Mutating a nanobody against a Cryobacterium DUF1905 protein

The target is a DUF1905 domain-containing protein from an unclassified Cryobacterium.

Target sequence: MPRFTTNLLQNGNNVGIVIPDAVVAELGGGDAVEVTIVRDDEPREVEVPPTLALALAEDSDATAAWNRLSYSRRKEYARAIADAKGDDTRARRVGKTIADLRGVS

Starting nanobody, numbered sequentially rather than by an antibody scheme: QVQLQESGGGLVQAGGSLRLSCAVSGISVSLAQLYWYRQAPGKQRELVAIIDRGGETAYADSAKGRFTISRDNTKNTVYLQMDNLKPEDTAVYYCNARRLGRQYWGQGTQVTVSS

In silico complex, binder last:
């Protein structure tokens, strides 16, 4: 029984999933299949911008503080860094975030 | 089930180049944040390069200007191009994928840079 994880896709008013080619090959195209879909109940996760992820990886105290933040606080920091126009602004926002996490501003 | 398998490591002289590949199955690389780490003997594993779902990248200072992370969504594969290699780059290199709060690791590939 093949299993895979995917995201729901929206196309106008329709919602669907893409079946991986390997799964299609295993099942054989053209036949009726029974599909079981369950929500992937992973904890809510903020995607950390690459520059912040790198800075956190190098600072264990900041990483611990980051993990103690609420979801909305993590989202605010991540959004501010992702929205930066240019490398200098992004670097400053990463530096500010690390300083805040370590308790200095 | 998610599997990551690295390849492309080996022995190379200083100043040389290698391209590492990480074949991914069970998740789409387009939906994950992707990382290359490395670990030299006796040292802690360090993050070398990262690429997010939008294609934004970042590199450790030791890798900037020499290494390039990329991905091919059609082949579901992540790459690390390593140029101007130095003996200090000798390590086992691991790819890692993060999606929905979970991380998945490959087995690693050895890179050895001789002087």
């Amino acid at each position: 029984m093949p299993r895979f994880t995917t995201n729901l896709l929206q196309n106008g008013n329709n919602v669907g999933i893409v079946i991986p080619d390997a799964v299609v090959a295993e099942l054989g195209g053209g036949d009726a299949v029974e599909v079981t879909i369950v929500r992937d109940d992973e904890p809510r996760e903020v995607e950390v911008p690459p520059t912040l992820a790198l800075a956190l990886a190098e600072d264990s105290d900041a990483t611990a503080a980051w993990n103690r933040l609420s979801y909305s606080r993590r989202k605010e920091y991540a959004r501010a860094i992702a929205d930066a126009k240019g490398d200098d602004t992004r670097a400053r926002r990463v530096g500010k975030t690390i300083a805040d996490l370590r308790g200095v501003s | 089930q998610v599997q990551l398998q690295e390849s492309g490591g080996g022995l190379v002289q200083a100043g040389g180049s290698l391209r590492l590949s990480c074949a991914v199955s069970g998740i789409s690389v387009s939906l994950a944040q992707l990382y290359w780490y490395r670990q030299a003997p006796g040292k802690q594993r360090e993050l070398v390069a990262i690429i997010d779902r939008g294609g934004e990248t970042a590199y450790a200072d030791s890798a900037k200007g020499r290494f390039t992370i990329s991905r091919d969504n059609t082949k579901n594969t992540v790459y690390l191009q390593m140029d101007n290699l130095k003996p200090e780059d000798t390590a086992v290199y691991y790819c890692n994928a993060r999606r929905l709060g979970r991380q998945y690791w490959g087995q690693g590939t050895q890179v050895t840079v001789s002087s």

Every structure and every effect on binding described here is computed, not measured.

What does p.Thr57Pro, in the nanobody's CDR2 loop, do to the starting design?

Result: The mutation is predicted to impair binding. Thr57 only grazes the target's Pro50, yet the variant cannot be placed reliably on the target. So little contact is at stake that proline's restricted backbone may be the cause.

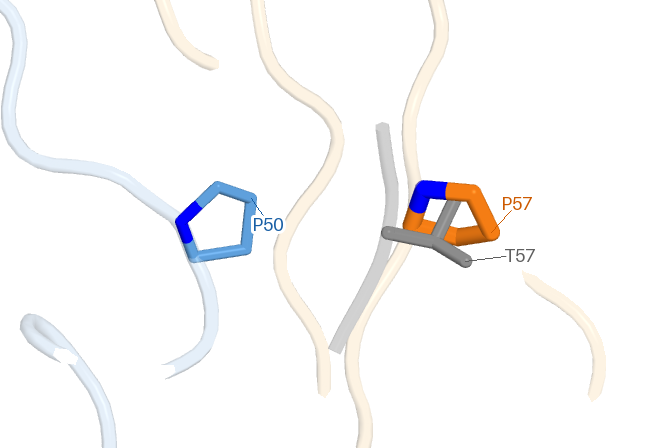
The p.Thr57Pro site, with the old side chain in gray, the new one in orange and target Pro50 in blue. These views use one predicted model apiece and draw its polar contacts as dashes; a bond that most other predictions lack is treated as absent in the text.

How does an aromatic ring fare in CDR2, with p.Arg53Tyr?

Result: The modelled interaction gets weaker. Arg53 forms a salt bridge with Glu47 in a target loop, and with tyrosine no clear binding mode emerges. A neutral ring is probably a poor substitute for a flexible, positive side chain beside this acid.

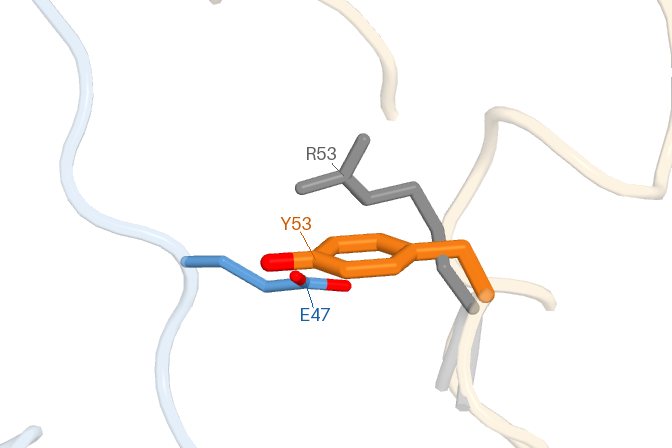
The p.Arg53Tyr mutation beside target Glu47.

What happens with p.Asp52Leu + p.Arg98Thr, which removes a charge each from CDR2 and CDR3?

Result: The predicted effect is strongly negative. In the starting design, Asp52 rests against target Pro50, close to the like charge of Glu47, while Arg98 pairs with target Glu45. The variant has no dependable bound arrangement. Leucine's bulk, the loss of the salt bridge, or both could be responsible.

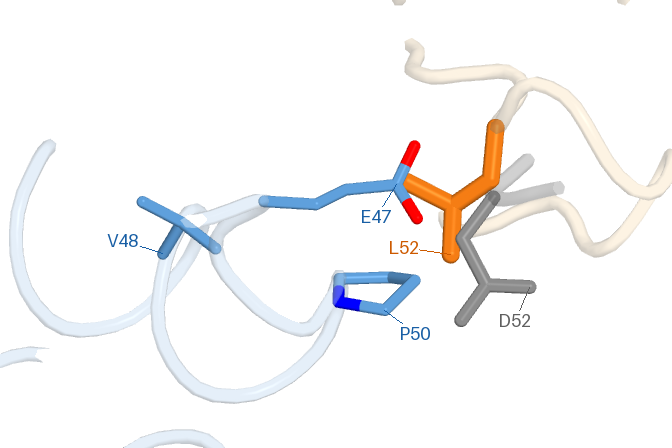
The p.Asp52Leu site with target Glu47, Val48 and Pro50.

What about p.Tyr59Asn + p.Arg98Met + p.Gly101Ala + p.Arg102Leu, mostly in CDR3?

Result: This set is predicted to impair binding, and its position on the target is uncertain. Beforehand, Tyr59 and Gly101 only brush target Leu54 and Glu45, respectively, and Arg102 has no lasting contact. Suspicion falls on Met98, which cannot reproduce arginine's salt bridge, although no mutation is isolated.

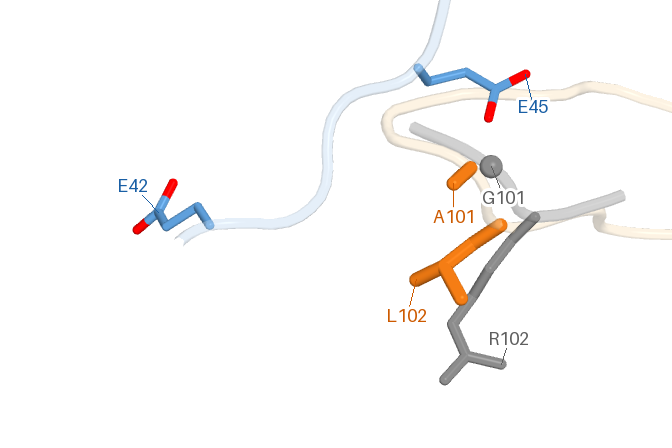
The p.Gly101Ala + p.Arg102Leu mutations near target Glu42 and Glu45.

Does moving a side-chain branch in CDR1, with p.Leu31Ile, make a difference?

Result: The predicted effect is neutral. The nanobody shifts on the target, but neither leucine nor isoleucine makes a persistent contact. The starting design remains the current lead.

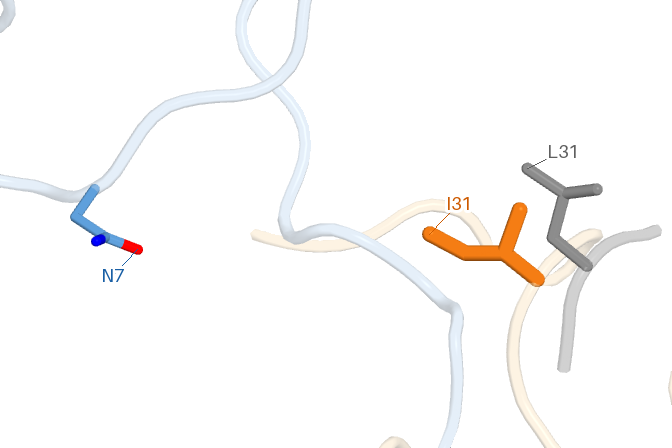
The p.Leu31Ile site, shown with target Asn7.

What does p.Asp52Ala do in CDR2?

Result: It is predicted to improve binding. Alanine keeps the packing against target Pro50 and removes the negative charge beside target Glu47, which probably relieves repulsion. The nanobody's Arg53 and Arg98 also gain packing against their partners, Glu47 and Glu45. This variant becomes the current lead.

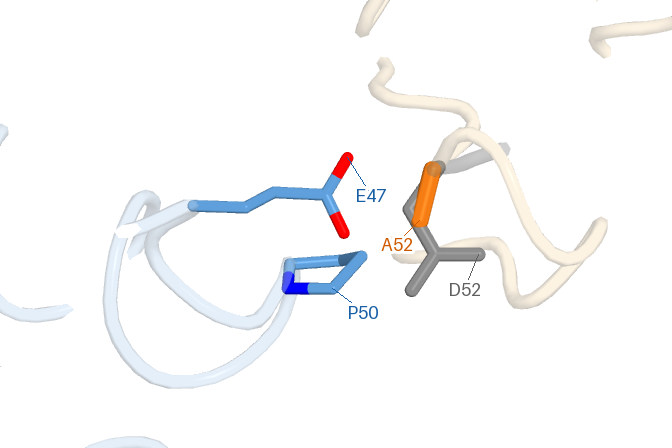
The p.Asp52Ala mutation next to target Glu47 and Pro50.

How does p.Leu34Gly + p.Ile50Val + p.Arg53Lys + p.Arg99Thr, spanning all three CDRs, compare?

Result: The modelled interaction gets stronger, and all four mutations are carried forward. Val50 still lies against target Pro50 but gives up isoleucine's contact with target Ala53, which the nanobody's framework residue Leu47 picks up. Lys53 retains the packing and backbone hydrogen bond with target Glu47, though not the salt bridge, and Arg98 loses its packing against target Glu45. Positions 34 and 99 have no stable contact before or after. These contacts do not readily explain the gain, and no single mutation can be credited.

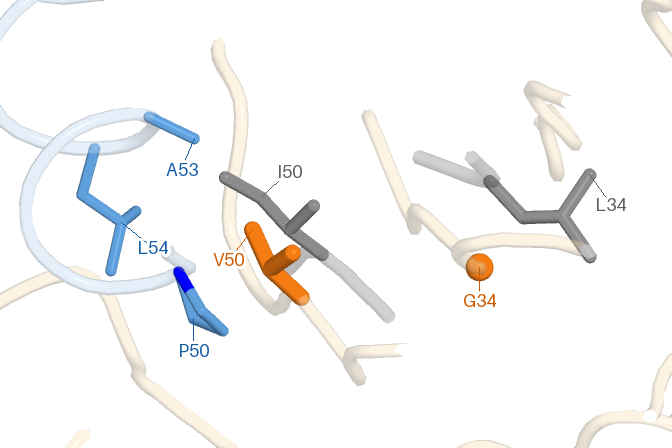
The p.Leu34Gly + p.Ile50Val mutations with target Pro50, Ala53 and Leu54.

What if that new lysine becomes a short amide, through p.Lys53Asn?

Result: The predicted effect is negative. Asparagine preserves the backbone hydrogen bond with target Glu47 but no longer packs against it. Together with the tyrosine variant, this suggests that position 53 benefits from a long, flexible, positive side chain that can lie along the glutamate.

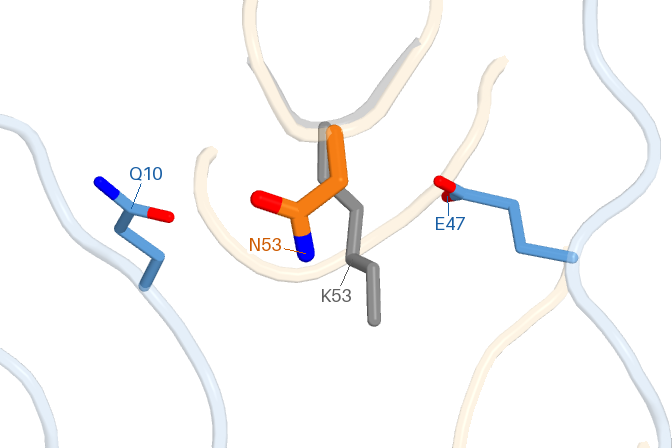
The p.Lys53Asn site with target Gln10 and Glu47.

What comes of the aliphatic replacements p.Tyr35Val + p.Val50Ile + p.Gly101Leu + p.Arg102Leu?

Result: The modelled interaction gets much weaker, with no well-defined complex. In the current lead, Val50 contacts target Pro50, Tyr35 and Gly101 skim target Ala53 and Glu45, and Arg102 has no regular partner. Earlier leads accommodate Ile50, so the other mutations seem likelier causes, but their sparse contacts do not tell us which.

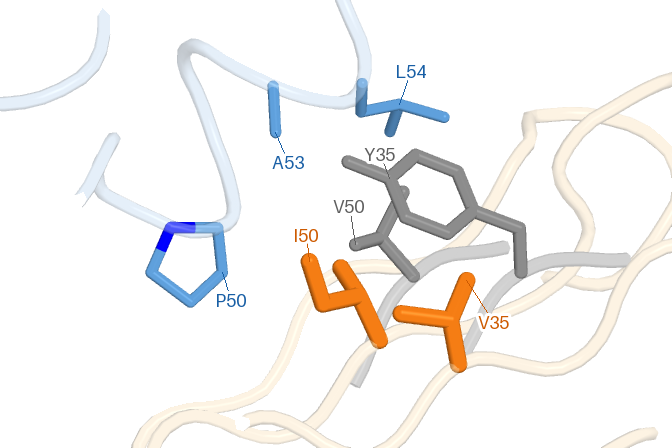
The p.Tyr35Val + p.Val50Ile mutations facing target Pro50, Ala53 and Leu54.

What is the effect of p.Gln33Val + p.Leu100Gly, which shortens side chains in CDR1 and CDR3?

Result: The predicted effect is positive, making this the current lead. Val33 packs against target Glu47 as glutamine does, but loses the hydrogen bond to the backbone of target Val48. Leu100 has only glancing contacts with target Glu42 and Glu45, and Gly100 keeps the latter. The gain is not obvious from these contacts. Glycine might let CDR3 settle differently, but either mutation could be responsible.

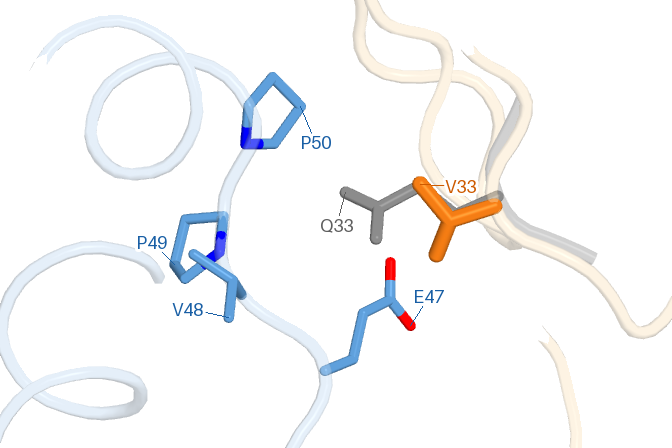
The p.Gln33Val site alongside target Glu47, Val48, Pro49 and Pro50.

How does CDR2 respond to p.Ala52His?

Result: The mutation is predicted to impair binding severely. Ala52 sits directly against target Pro50, and the histidine variant finds no convincing fit. The likely explanation is that this spot has room for a methyl group but not a ring, which also agrees with the earlier variant containing Leu52.

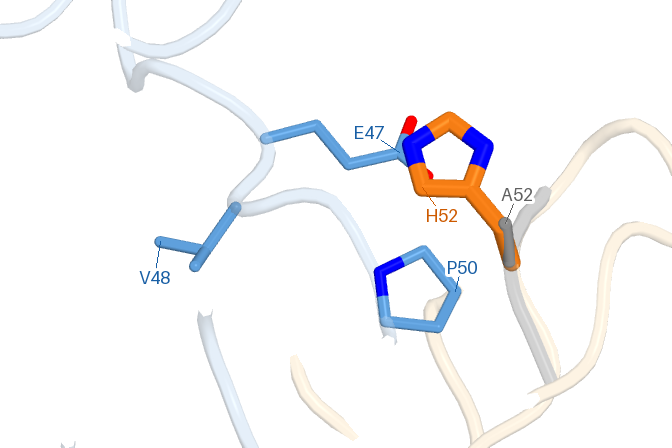
The p.Ala52His mutation with target Glu47, Val48 and Pro50.

Where does p.Tyr35Asn + p.Lys53Leu + p.Ala58Pro + p.Arg98Ile take the design?

Result: The predicted effect is strongly negative, and no reliable complex emerges. Besides Tyr35 at the fringe, the set replaces three contact residues: Lys53 at target Glu47, Ala58 at target Pro50 and Thr51, and Arg98 at target Glu45. Removing two positive charges opposite an acidic loop is a plausible cause, and proline may also distort CDR2.

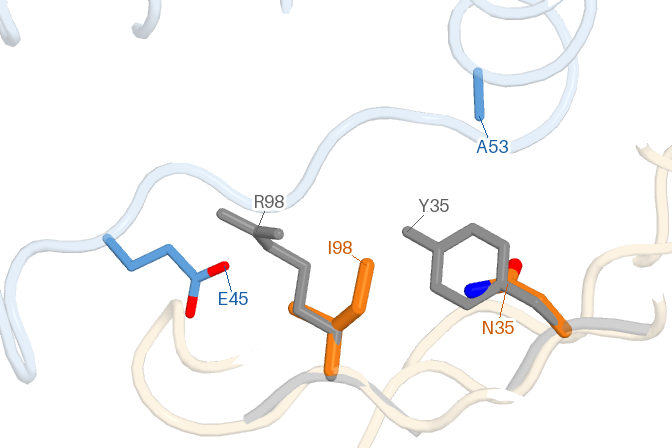
The p.Tyr35Asn + p.Arg98Ile mutations with target Glu45 and Ala53.

And what of p.Val33Ser + p.Ala52Met + p.Thr57Phe + p.Arg98His?

Result: The modelled interaction gets far weaker, leaving the new contacts undefined. In the current lead, Val33 meets target Glu47, Ala52 and, marginally, Thr57 meet target Pro50, and Arg98 pairs with target Glu45. Methionine may crowd position 52, while the shorter, mostly neutral histidine is unlikely to sustain the salt bridge. Their effects cannot be separated from the other two mutations.

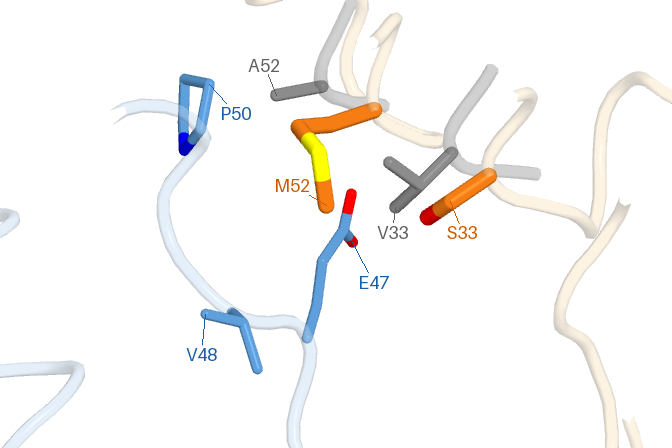
The p.Val33Ser + p.Ala52Met mutations near target Glu47, Val48 and Pro50.

What follows from p.Gly54Ser + p.Ala58Gly, two exchanges of small residues in CDR2?

Result: Predicted binding is about the same, so the current lead stays. Position 54 makes no consistent contact either way. Gly58 trades alanine's packing against target Pro50 and Thr51 for faint contacts with Pro50 and Leu54, suggesting that the methyl group contributes little.

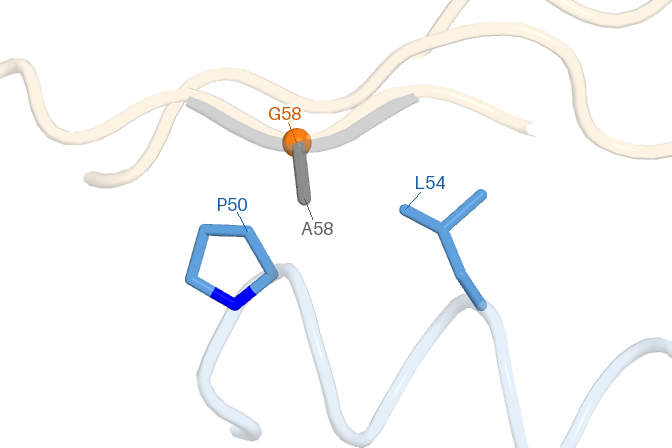
The p.Ala58Gly site opposite target Pro50 and Leu54.

How does p.Arg98Lys + p.Gly101Leu play out in CDR3?

Result: The pair is predicted to impair binding. Lys98 keeps the positive charge but loses the salt bridge to target Glu45 and has no other steady partner. Gly101, which in the current lead makes a backbone hydrogen bond with that glutamate, gives way to a leucine that packs against target Pro43 and Glu45. The added packing apparently does not repay the two lost polar contacts.

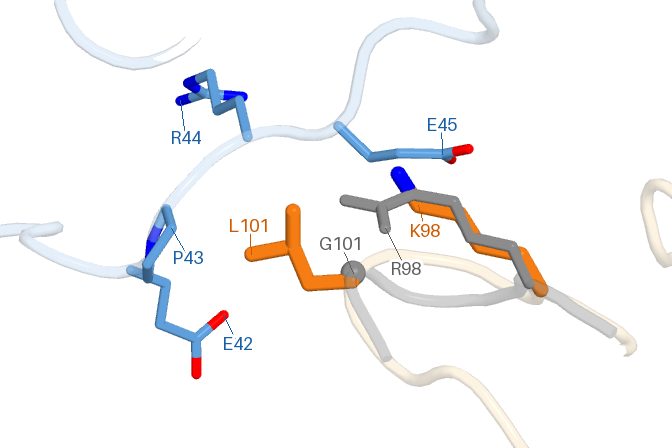
The p.Arg98Lys + p.Gly101Leu mutations along target Glu42, Pro43, Arg44 and Glu45.

What does p.Tyr35Leu + p.Ala52Leu + p.Lys53Arg + p.Gly101Glu bring?

Result: The predicted effect is sharply negative, with no trustworthy placement on the target. Arg53 engages target Glu47 in earlier leads, and Tyr35 hardly reaches target Ala53. The more evident suspects are Leu52, adding bulk against target Pro50, and Glu101, putting an acid where glycine hydrogen-bonds to target Glu45.

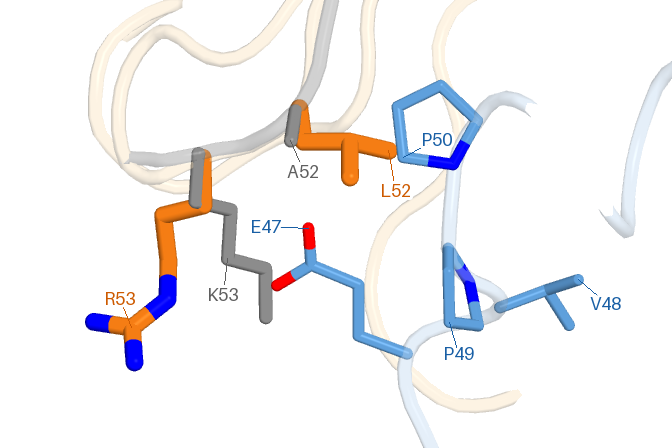
The p.Ala52Leu + p.Lys53Arg mutations beside target Glu47, Val48, Pro49 and Pro50.

What happens when p.Ala58Gly + p.Gln103Ser trims CDR2 and CDR3?

Result: The modelled interaction is essentially unchanged, and neither mutation is kept. Position 103 has no sustained contact with either side chain. Gly58 again gives up the packing against target Pro50 and Thr51 and only brushes the helix, supporting the idea that this packing is dispensable.

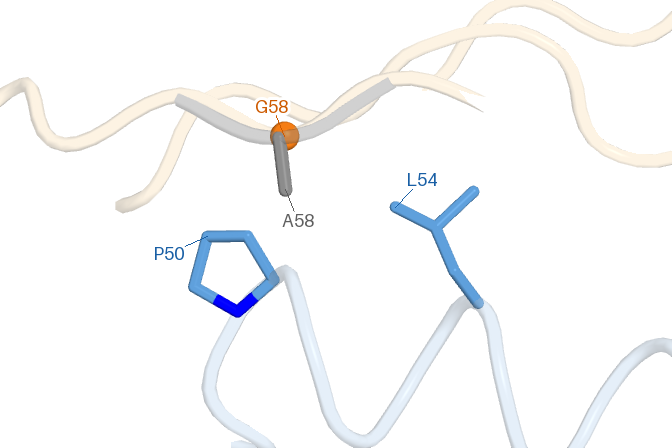
The p.Ala58Gly mutation with target Pro50 and Leu54.

How does p.Ala58Asp + p.Arg98Ser + p.Gly100Asp + p.Gly101Leu fare?

Result: It is predicted to impair binding greatly, and the bound geometry is unresolved. Arg98, Gly100 and Gly101 all border target Glu45 in the current lead, so removing the arginine and adding an aspartate could turn attraction into repulsion. Asp58 also puts a charge where alanine lies against target Pro50 and Thr51. Any of these may contribute.

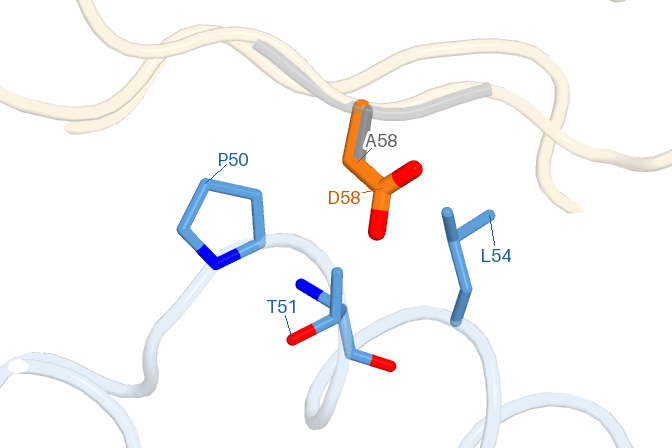
The p.Ala58Asp site with target Pro50, Thr51 and Leu54.

Does p.Gly54Ser + p.Tyr59Leu, both in CDR2, change the picture?

Result: The predicted effect is neutral, and the current lead is retained. Ser54, like glycine, finds no lasting partner, and Leu59 grazes target Leu54 much as tyrosine does. Both positions appear peripheral.

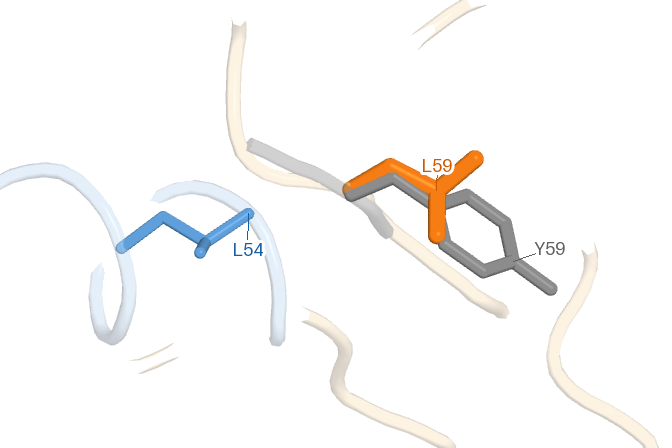
The p.Tyr59Leu mutation near target Leu54.

The best design overall carries p.Gln33Val + p.Leu34Gly + p.Ile50Val + p.Asp52Ala + p.Arg53Lys + p.Arg99Thr + p.Leu100Gly. It is predicted to bind far better than the starting nanobody, with moderate confidence in the modelled interface.

Its sequence: QVQLQESGGGLVQAGGSLRLSCAVSGISVSLAVGYWYRQAPGKQRELVAVIAKGGETAYADSAKGRFTISRDNTKNTVYLQMDNLKPEDTAVYYCNARTGGRQYWGQGTQVTVSS

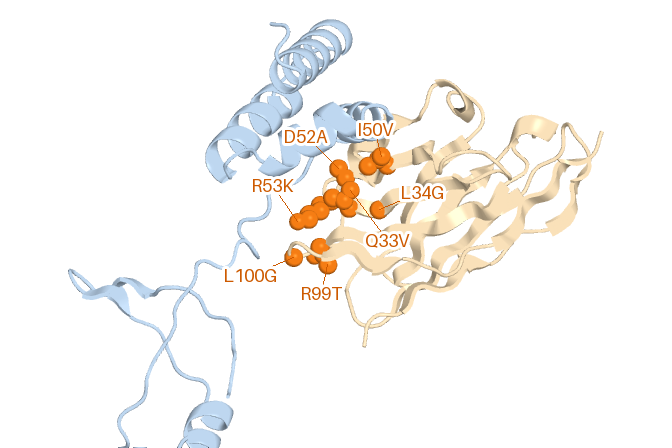
The whole complex, with the target in pale blue, the nanobody in pale orange and side chains that differ from the start as orange spheres.

The predictions favor a binder that matches two neighboring target surfaces. The first is the acidic loop bearing Glu45 and Glu47. Glu45 takes a salt bridge from the nanobody's Arg98 and a backbone hydrogen bond from Gly101. Every variant replacing either is predicted to bind less well, though always alongside other mutations. Glu47 is best served by a long, positive side chain at nanobody position 53, lysine or arginine, with Val33 packing nearby.

The second is the target helix bearing Pro50, Ala53, Leu54 and Ala57. Here the predictions favor compact, nonpolar partners: the nanobody's Val50, Ala52 and Ala58 around the proline, and framework Leu47 along the helix. Alanine at 52 has the clearest support, while position 58 also tolerates glycine. The nanobody's Glu56 adds packing against the proline and a salt bridge to target Arg90, so an acid can fit where it has a positive partner.

The predictions argue against bulk or negative charge at position 52, tyrosine or asparagine at 53, and proline at 57. More tentatively, because the evidence comes from combined mutations, they also argue against replacing Tyr35 or adding acids to CDR3 opposite the target's Glu45.